Tuning a minibinder against an N4 gp14-like protein

The target is an N4 gp14-like protein from the Schitoviridae, a family of bacteriophages. Its binding site is made mostly of loops, with a stretch of helix alongside.

Target sequence: MIFVFGSNKAGIHGAGAALYAKKHKGAKQGVGEGIVGNSYALPTKGFKIEEIPLLEIRNSVNRFIEVAEYWALRGAEFQVTRVGCGLGGKLDSDIAPMFRAAPDNCLFDEYWKPWLDTHDVKRRYWGTF

Starting binder, 72 residues: MRRKLTQEEYEALLQEAAERAYNDPAARQAMIEHDDIDDLDEGGTFVTLDADGYAVILAVVDGEFYVDRRPL

Modelled complex:
């Protein structure tokens, strides 16, 4: 599974899930977005690690979804963390709904069930930390 | 010498490194070039060079935040 973590656009992976990805999942300094090693960097902070608007984060999520759709046909799966939440300072209620269009090869943190499991739609979950 | 930091001090150093990399292509290149030093002081990661040319290495160990400065 490809580990999806919240990043800054500069690719300075210095804390939280980003540091974990750098140590264990092949993330590299200087790469702030996209697949590298066994990870996907999803920008939730700017080039100076500044807060960015939710619209910009939604744009990052939409780019991820396009990548996930491409790799769905090729048998790859993604472990999606609570990107932008926790140390990122965003609310799960603001971020989790952005992933409602994600393909079935995306597995989510169980904490996101209230926002992703709606009506007749059931998502896949990897667990939680 | 590894020095213990508050979380706020650690985040300030990360943001300072990001601002250097944004404003100075040489600082950005140094960050990329030294990324291969993954187990520098266990849990440490190279983020920038300071004004004296010392490596600035940040680490999170058992939930505690640290900085070390040393020659490359």
């Amino acid at each position: 599974m490809i580990f999806v973590f919240g990043s800054n656009k500069a690719g300075i992976h210095g804390a939280g899930a980003a540091l974990y990805a750098k140590k264990h999942k092949g993330a590299k300094q200087g790469v702030g977005e996209g697949i590298v090693g066994n990870s996907y960097a999803l920008p939730t902070k700017g080039f100076k690690i500044e807060e960015i608007p939710l619209l910009e984060i939604r744009n990052s999520v939409n780019r991820f979804i396009e990548v996930a759709e491409y790799w769905a046909l090729r048998g790859a799966e993604f472990q999606v963390t609570r990107v932008g939440c926790g140390l990122g300072g965003k609310l799960d209620s603001d971020i989790a709904p952005m992933f409602r269009a994600a393909p079935d090869n995306c597995l989510f943190d169980e904490y996101w069930k209230p926002w992703l499991d709606t009506h007749d739609v059931k998502r896949r979950y990897w667990g939680t930390f | 010498m590894r020095r213990k930091l508050t979380q706020e001090e650690y985040e300030a150093l990360l943001q300072e490194a990001a601002e250097r990399a944004y404003n100075d292509p040489a600082a950005r290149q140094a960050m990329i070039e030294h990324d291969d030093i993954d187990d520098l002081d266990e849990g440490g990661t190279f983020v920038t060079l300071d004004a004296d040319g010392y490596a600035v290495i940040l680490a999170v160990v058992d939930g505690e935040f640290y900085v070390d400065r040393r020659p490359l």

The target's loops contribute A10, I12 through A15, Q29, G30, F47 through E50, and L87, while its helical part adds L19, K22 and K23. The binder meets them with two helices and a pair of strands. All structures and binding effects here are computed, and none has been measured. Each variant mutates the reference, meaning the best binder so far, and is compared with it.

What would you expect from R28F+V60A? The binder's R28, on its second helix, hydrogen bonds to the backbone of target A10 and G30, while V60, on its second strand, rests against target L19. Predicted binding declines. F28 lies against G30 but cannot donate hydrogen bonds, A60 hardly reaches L19, and binder M31 loses contact with target Q29. Either mutation could be responsible.

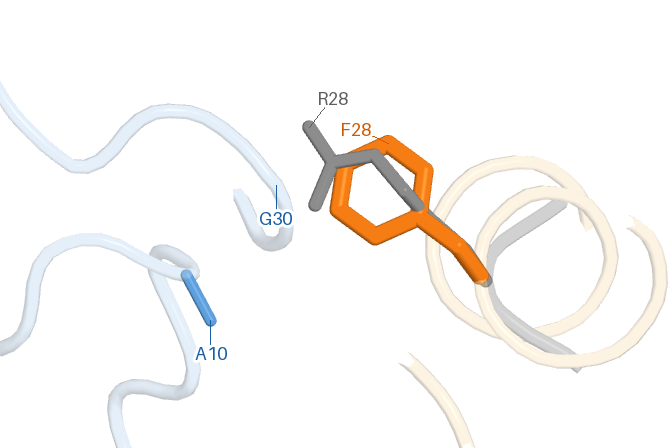
R28F near target A10 and G30, with the old side chain in gray, the new one in orange and target residues in blue. The close-ups each come from a single predicted structure, whose polar contacts are dashed; the text follows the consensus of the predictions, so the two can differ.

Does Y10H+E19Y send binding up, down, or leave it flat? Both sit on the binder's first helix, where Y10 hydrogen bonds to the backbone of target G14 and E19 leans on target K48. The prediction is sharply down. H10 only grazes target G14 and A15, Y19 finds no lasting contact, and binder Q15 loses its hydrogen bond to the K48 backbone. Binder V47 gains contact with target I12, but the helix seems less well anchored.

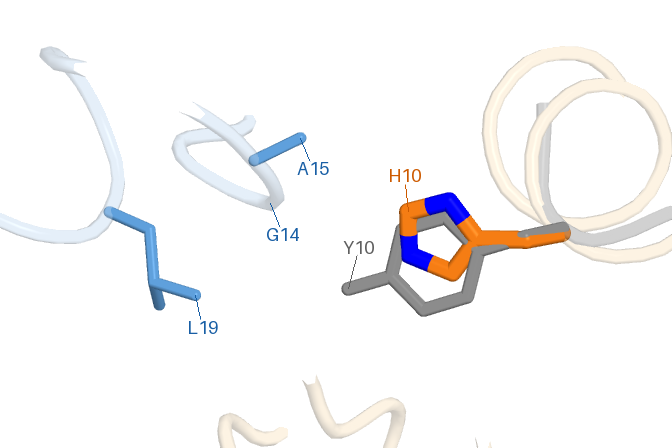
Y10H beside target G14, A15 and L19.

Does A18Y improve, impair or maintain binding? The binder's A18, on the first helix, nestles against target K48 and I49. It likely impairs binding severely, and no reliable bound structure emerges. A snug spot for a methyl group probably has no room for an aromatic ring.

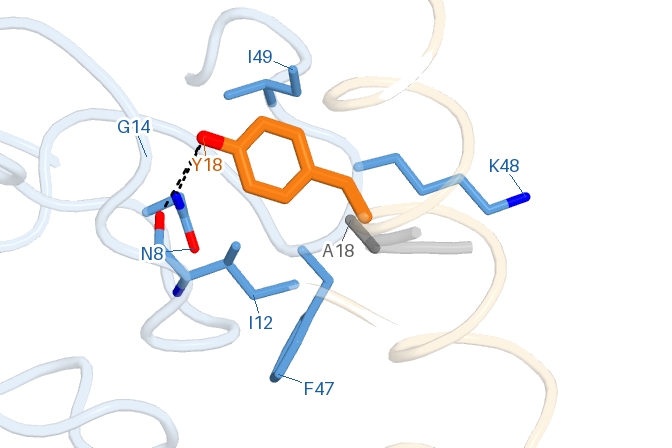
A18Y among target N8, I12, G14, F47, K48 and I49.

How does L49E affect complex formation? The binder's L49 is on its first strand and has no persistent contact with the target. Complex formation is predicted to be essentially unaffected. The glutamate makes no lasting contact either, which may explain why the charge is tolerated. The mutation is not kept.

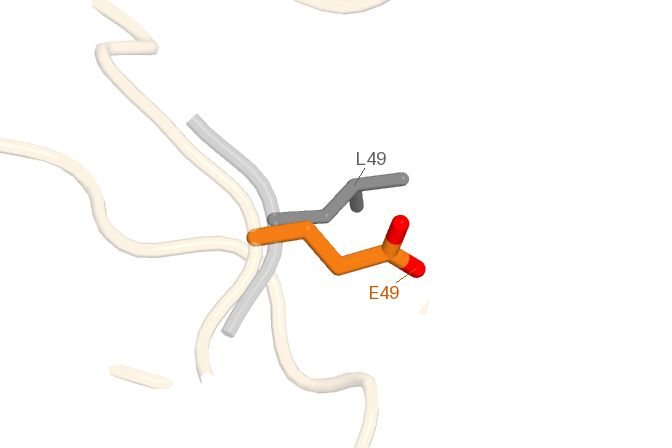
L49E, with no target residue close enough to draw.

Is the E19H variant, which replaces the binder glutamate lying against target K48, a better binder than the reference? No, they are predicted to be on par, and E19 stays. Histidine rests on K48 too, suggesting that this contact does not need a negative charge.

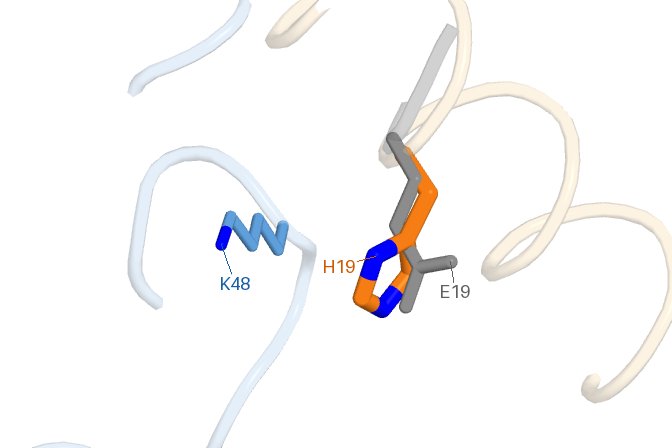
E19H next to target K48.

Is R28Q an upgrade? It puts a shorter, neutral polar group in place of the binder arginine that bonds to target A10 and G30. No, it is a predicted downgrade. Q28 holds no stable contact. Elsewhere, binder Y10 settles against target G14, T45 hydrogen bonds to target Q29, and V47 meets target I12, without making up the difference. Arginine's reach and charged hydrogen bond donors probably suit the backbone carbonyls here.

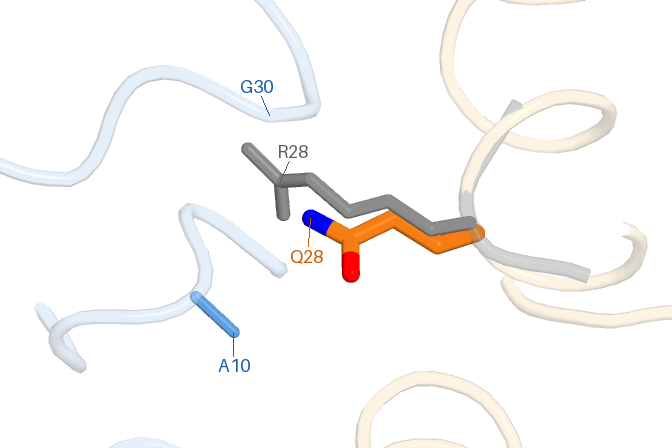
R28Q near target A10 and G30.

What would you anticipate from L14K, given that the binder's L14, on the first helix, lies against target G14? A steep decline is predicted. The lysine contacts target I12 and I49 instead, and binder L40 gains packing and a backbone hydrogen bond with target K23. But binder Y10, R28 and D35 lose their hydrogen bonds to target G14, A10 and Q29, respectively. A charge in this nonpolar patch may shift the whole binder.

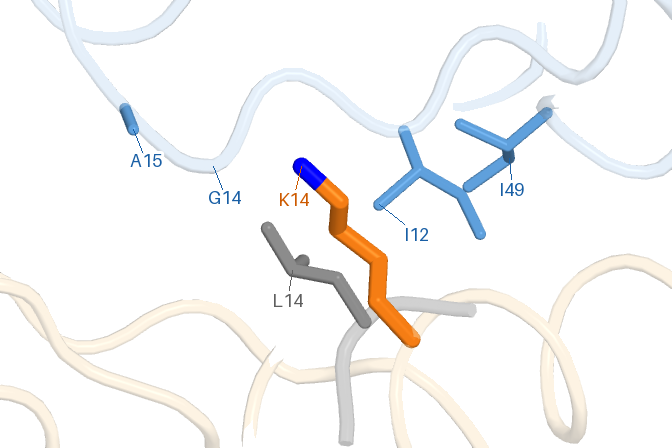
L14K among target I12, G14, A15 and I49.

Up, down or flat for Y10R+D35L? The binder's Y10 bonds to target G14. Its D35, on the second helix, forms a salt bridge with target K22, and both touches Q29 and hydrogen bonds to its backbone. Far down, by prediction, with no trustworthy bound arrangement. Leucine cannot supply aspartate's polar interactions, and arginine lacks tyrosine's ring, but their effects cannot be separated.

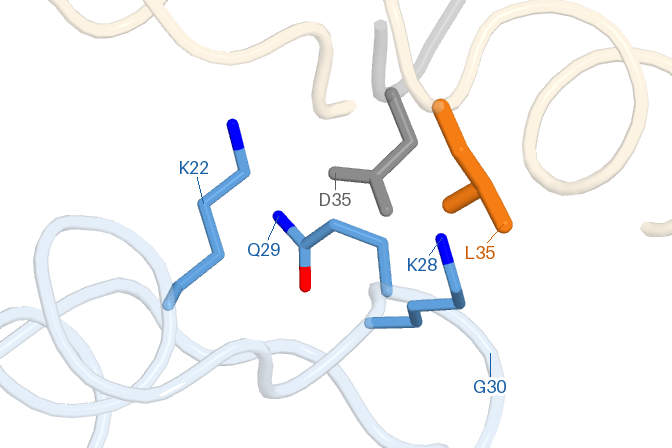
D35L near target K22, K28, Q29 and G30.

Will E11D+R28E help, hurt or maintain binding? The binder's E11, on the first helix, just brushes target L87, and R28 grips the backbone of target A10 and G30. It likely hurts. Neither new residue keeps a contact. Glutamate is a poor partner for carbonyl oxygens, which fits the R28Q result, though E11D may contribute.

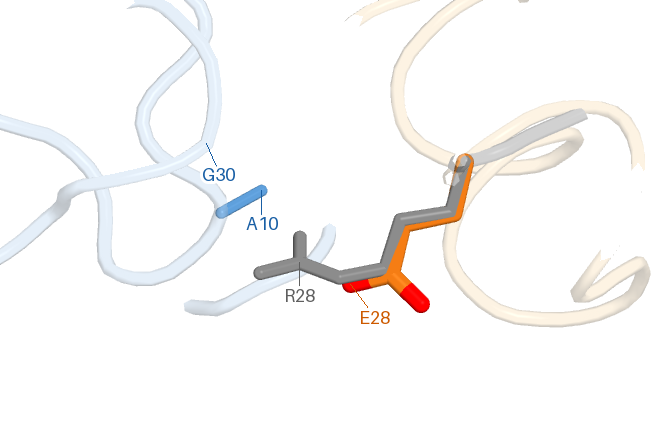
R28E near target A10 and G30.

What does R28H+G44A do to complex formation? Along with the arginine that reaches target A10 and G30, this changes binder G44, on the first strand, whose backbone hydrogen bonds to target K23. The complex is predicted to be strongly disfavored. H28 loses hold of the target, while A44 keeps the backbone bond and binder E42 gains a hydrogen bond to target H24. Losing arginine probably hurts, but the contacts do not explain why the drop is so large.

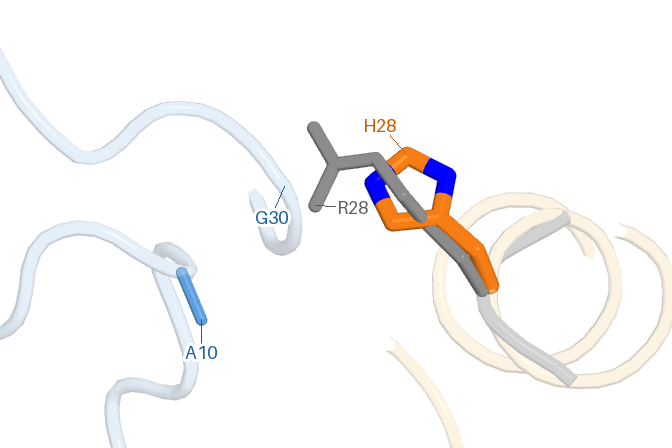
R28H near target A10 and G30.

Does Y10F+T45S make a better binder? The binder's Y10 bonds to target G14, and T45, on the first strand, touches target L19 and K22 and hydrogen bonds to K22. No, it is predicted to be much poorer. F10 lies against target G14 and A15 without the hydrogen bond, while S45 keeps its bond but loses the packing. Only a hydroxyl and a methyl are gone, so at least one of them appears to matter greatly.

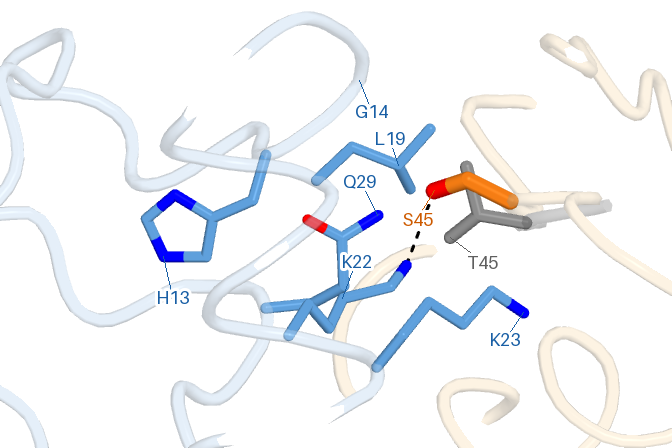
T45S with target H13, G14, L19, K22, K23 and Q29.

Is E19R+R28L an upgrade? Binder E19 rests on target K48, and R28 bonds to target A10 and G30. No, it is a large predicted downgrade. R19 scarcely touches K48, L28 has no lasting contact, and binder Q15 again loses its bond to K48. Repulsion between arginine and lysine could add to the cost of replacing R28.

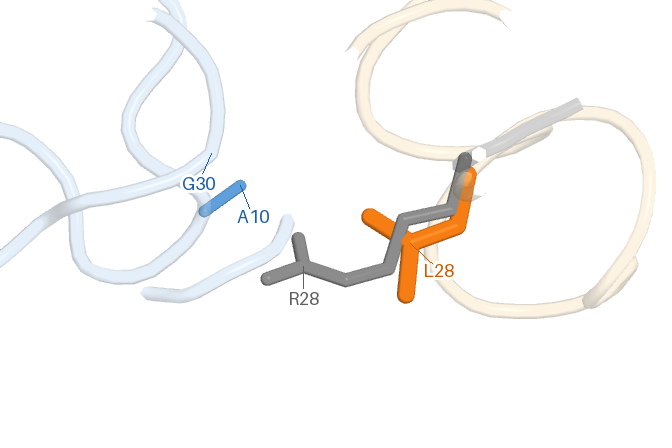
R28L near target A10 and G30.

What should we expect from A17P, where the binder's alanine, in the first helix, only skims target I12? Predicted binding falls heavily, and the complex cannot be modelled with confidence. Proline lacks the backbone NH that a helix needs, so it probably distorts a segment carrying much of the interface.

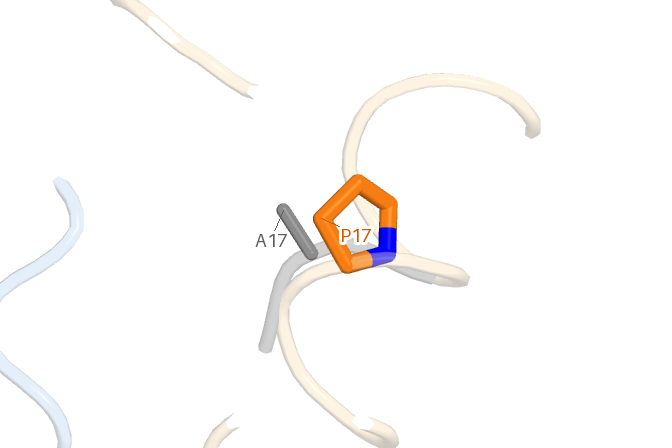
A17P, with no target residue close enough to draw.

Is binding up, down or flat with E11L, replacing the binder glutamate that brushes target L87? Up, according to the prediction, and E11L joins the reference. The leucine lightly touches target A15 and L87. A nonpolar side chain plausibly suits those neighbors better than a charge, though the contact is faint.

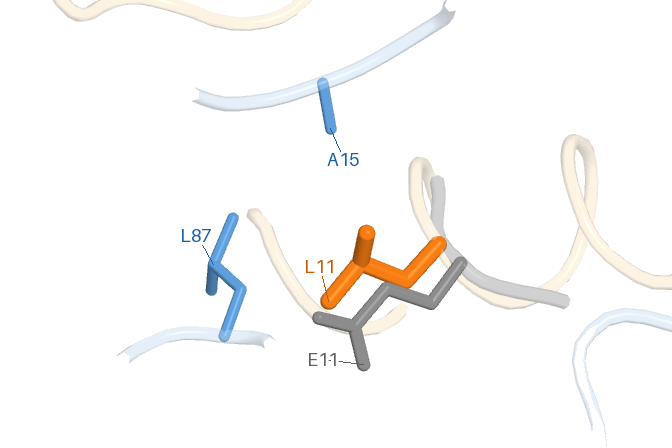
E11L beside target A15 and L87.

Does E8A improve, impair or maintain binding? The binder's E8, early in the first helix, has no regular target contact. It likely maintains binding. Alanine makes no regular contact either, consistent with a position outside the interface, and the reference keeps E8.

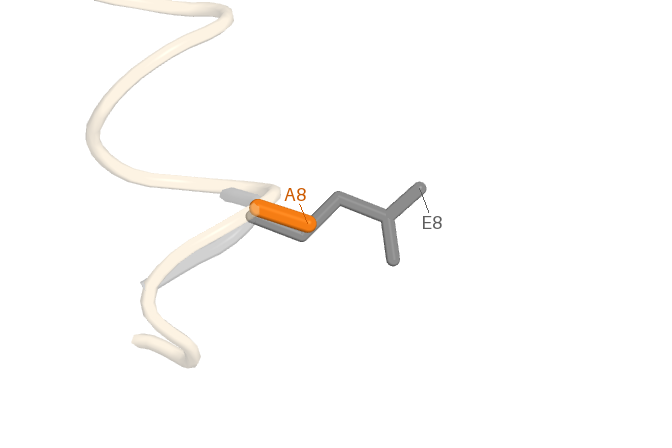
E8A, with no target residue close enough to draw.

How does M31I+L49E affect complex formation? The binder's M31, on the second helix, rests on target I12 and Q29, while its L49 has no persistent contact. The complex is predicted to be favored, and both mutations are kept. I31 only grazes I12 and Q29, and E49 remains unengaged. Binder D35 and G44 lose their hydrogen bonds to target Q29 and K23, and T45 stops packing against target K22. These contacts do not explain the gain. L49E alone was neutral in the earlier reference, which points to M31I, although it was never tested alone.

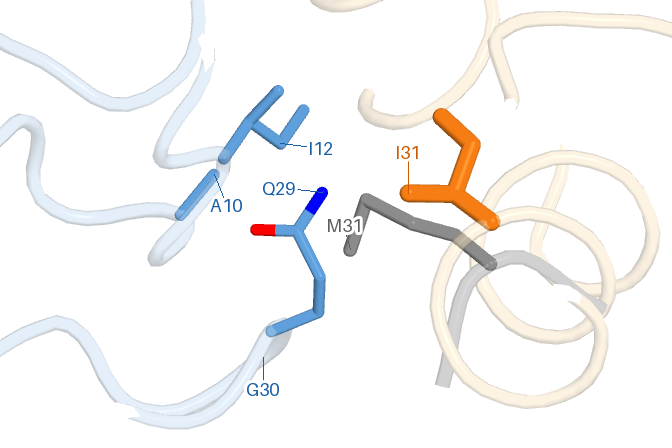
M31I among target A10, I12, Q29 and G30.

The best design overall is E11L+M31I+L49E, predicted to bind far better than the start. In its confidently modelled interface, binder L11 now sits against target L87, and L14 touches target I49 as well as G14.

Final binder: MRRKLTQEEYLALLQEAAERAYNDPAARQAIIEHDDIDDLDEGGTFVTEDADGYAVILAVVDGEFYVDRRPL

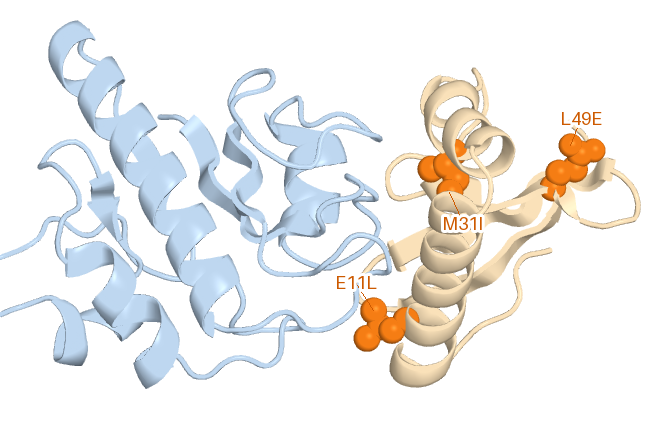
The whole final complex, with the target in pale blue, the binder in pale orange and side chains that differ from the start as orange spheres.

For this target, the predictions favor an unbroken first helix with leucine at binder positions 11 and 14 and a small residue at 18. Binder Q15, E19 and Y22 gather around target K48, with histidine also accepted at 19. On the second helix, arginine is preferred at 28 for bonding to the backbone of target A10 and G30, since every variant replacing it fares worse. Next to it, I32 rests on target G30, and isoleucine appears to suit position 31.

The predictions also support keeping binder Y10 for the target's G14 backbone, D35 and T45 for its K22, and V60 for its L19, although these were only changed alongside other mutations. Binder positions 8 and 49 look tolerant. The changes to avoid are lysine at 14, a bulky ring at 18, proline at 17, and giving up the arginine at 28.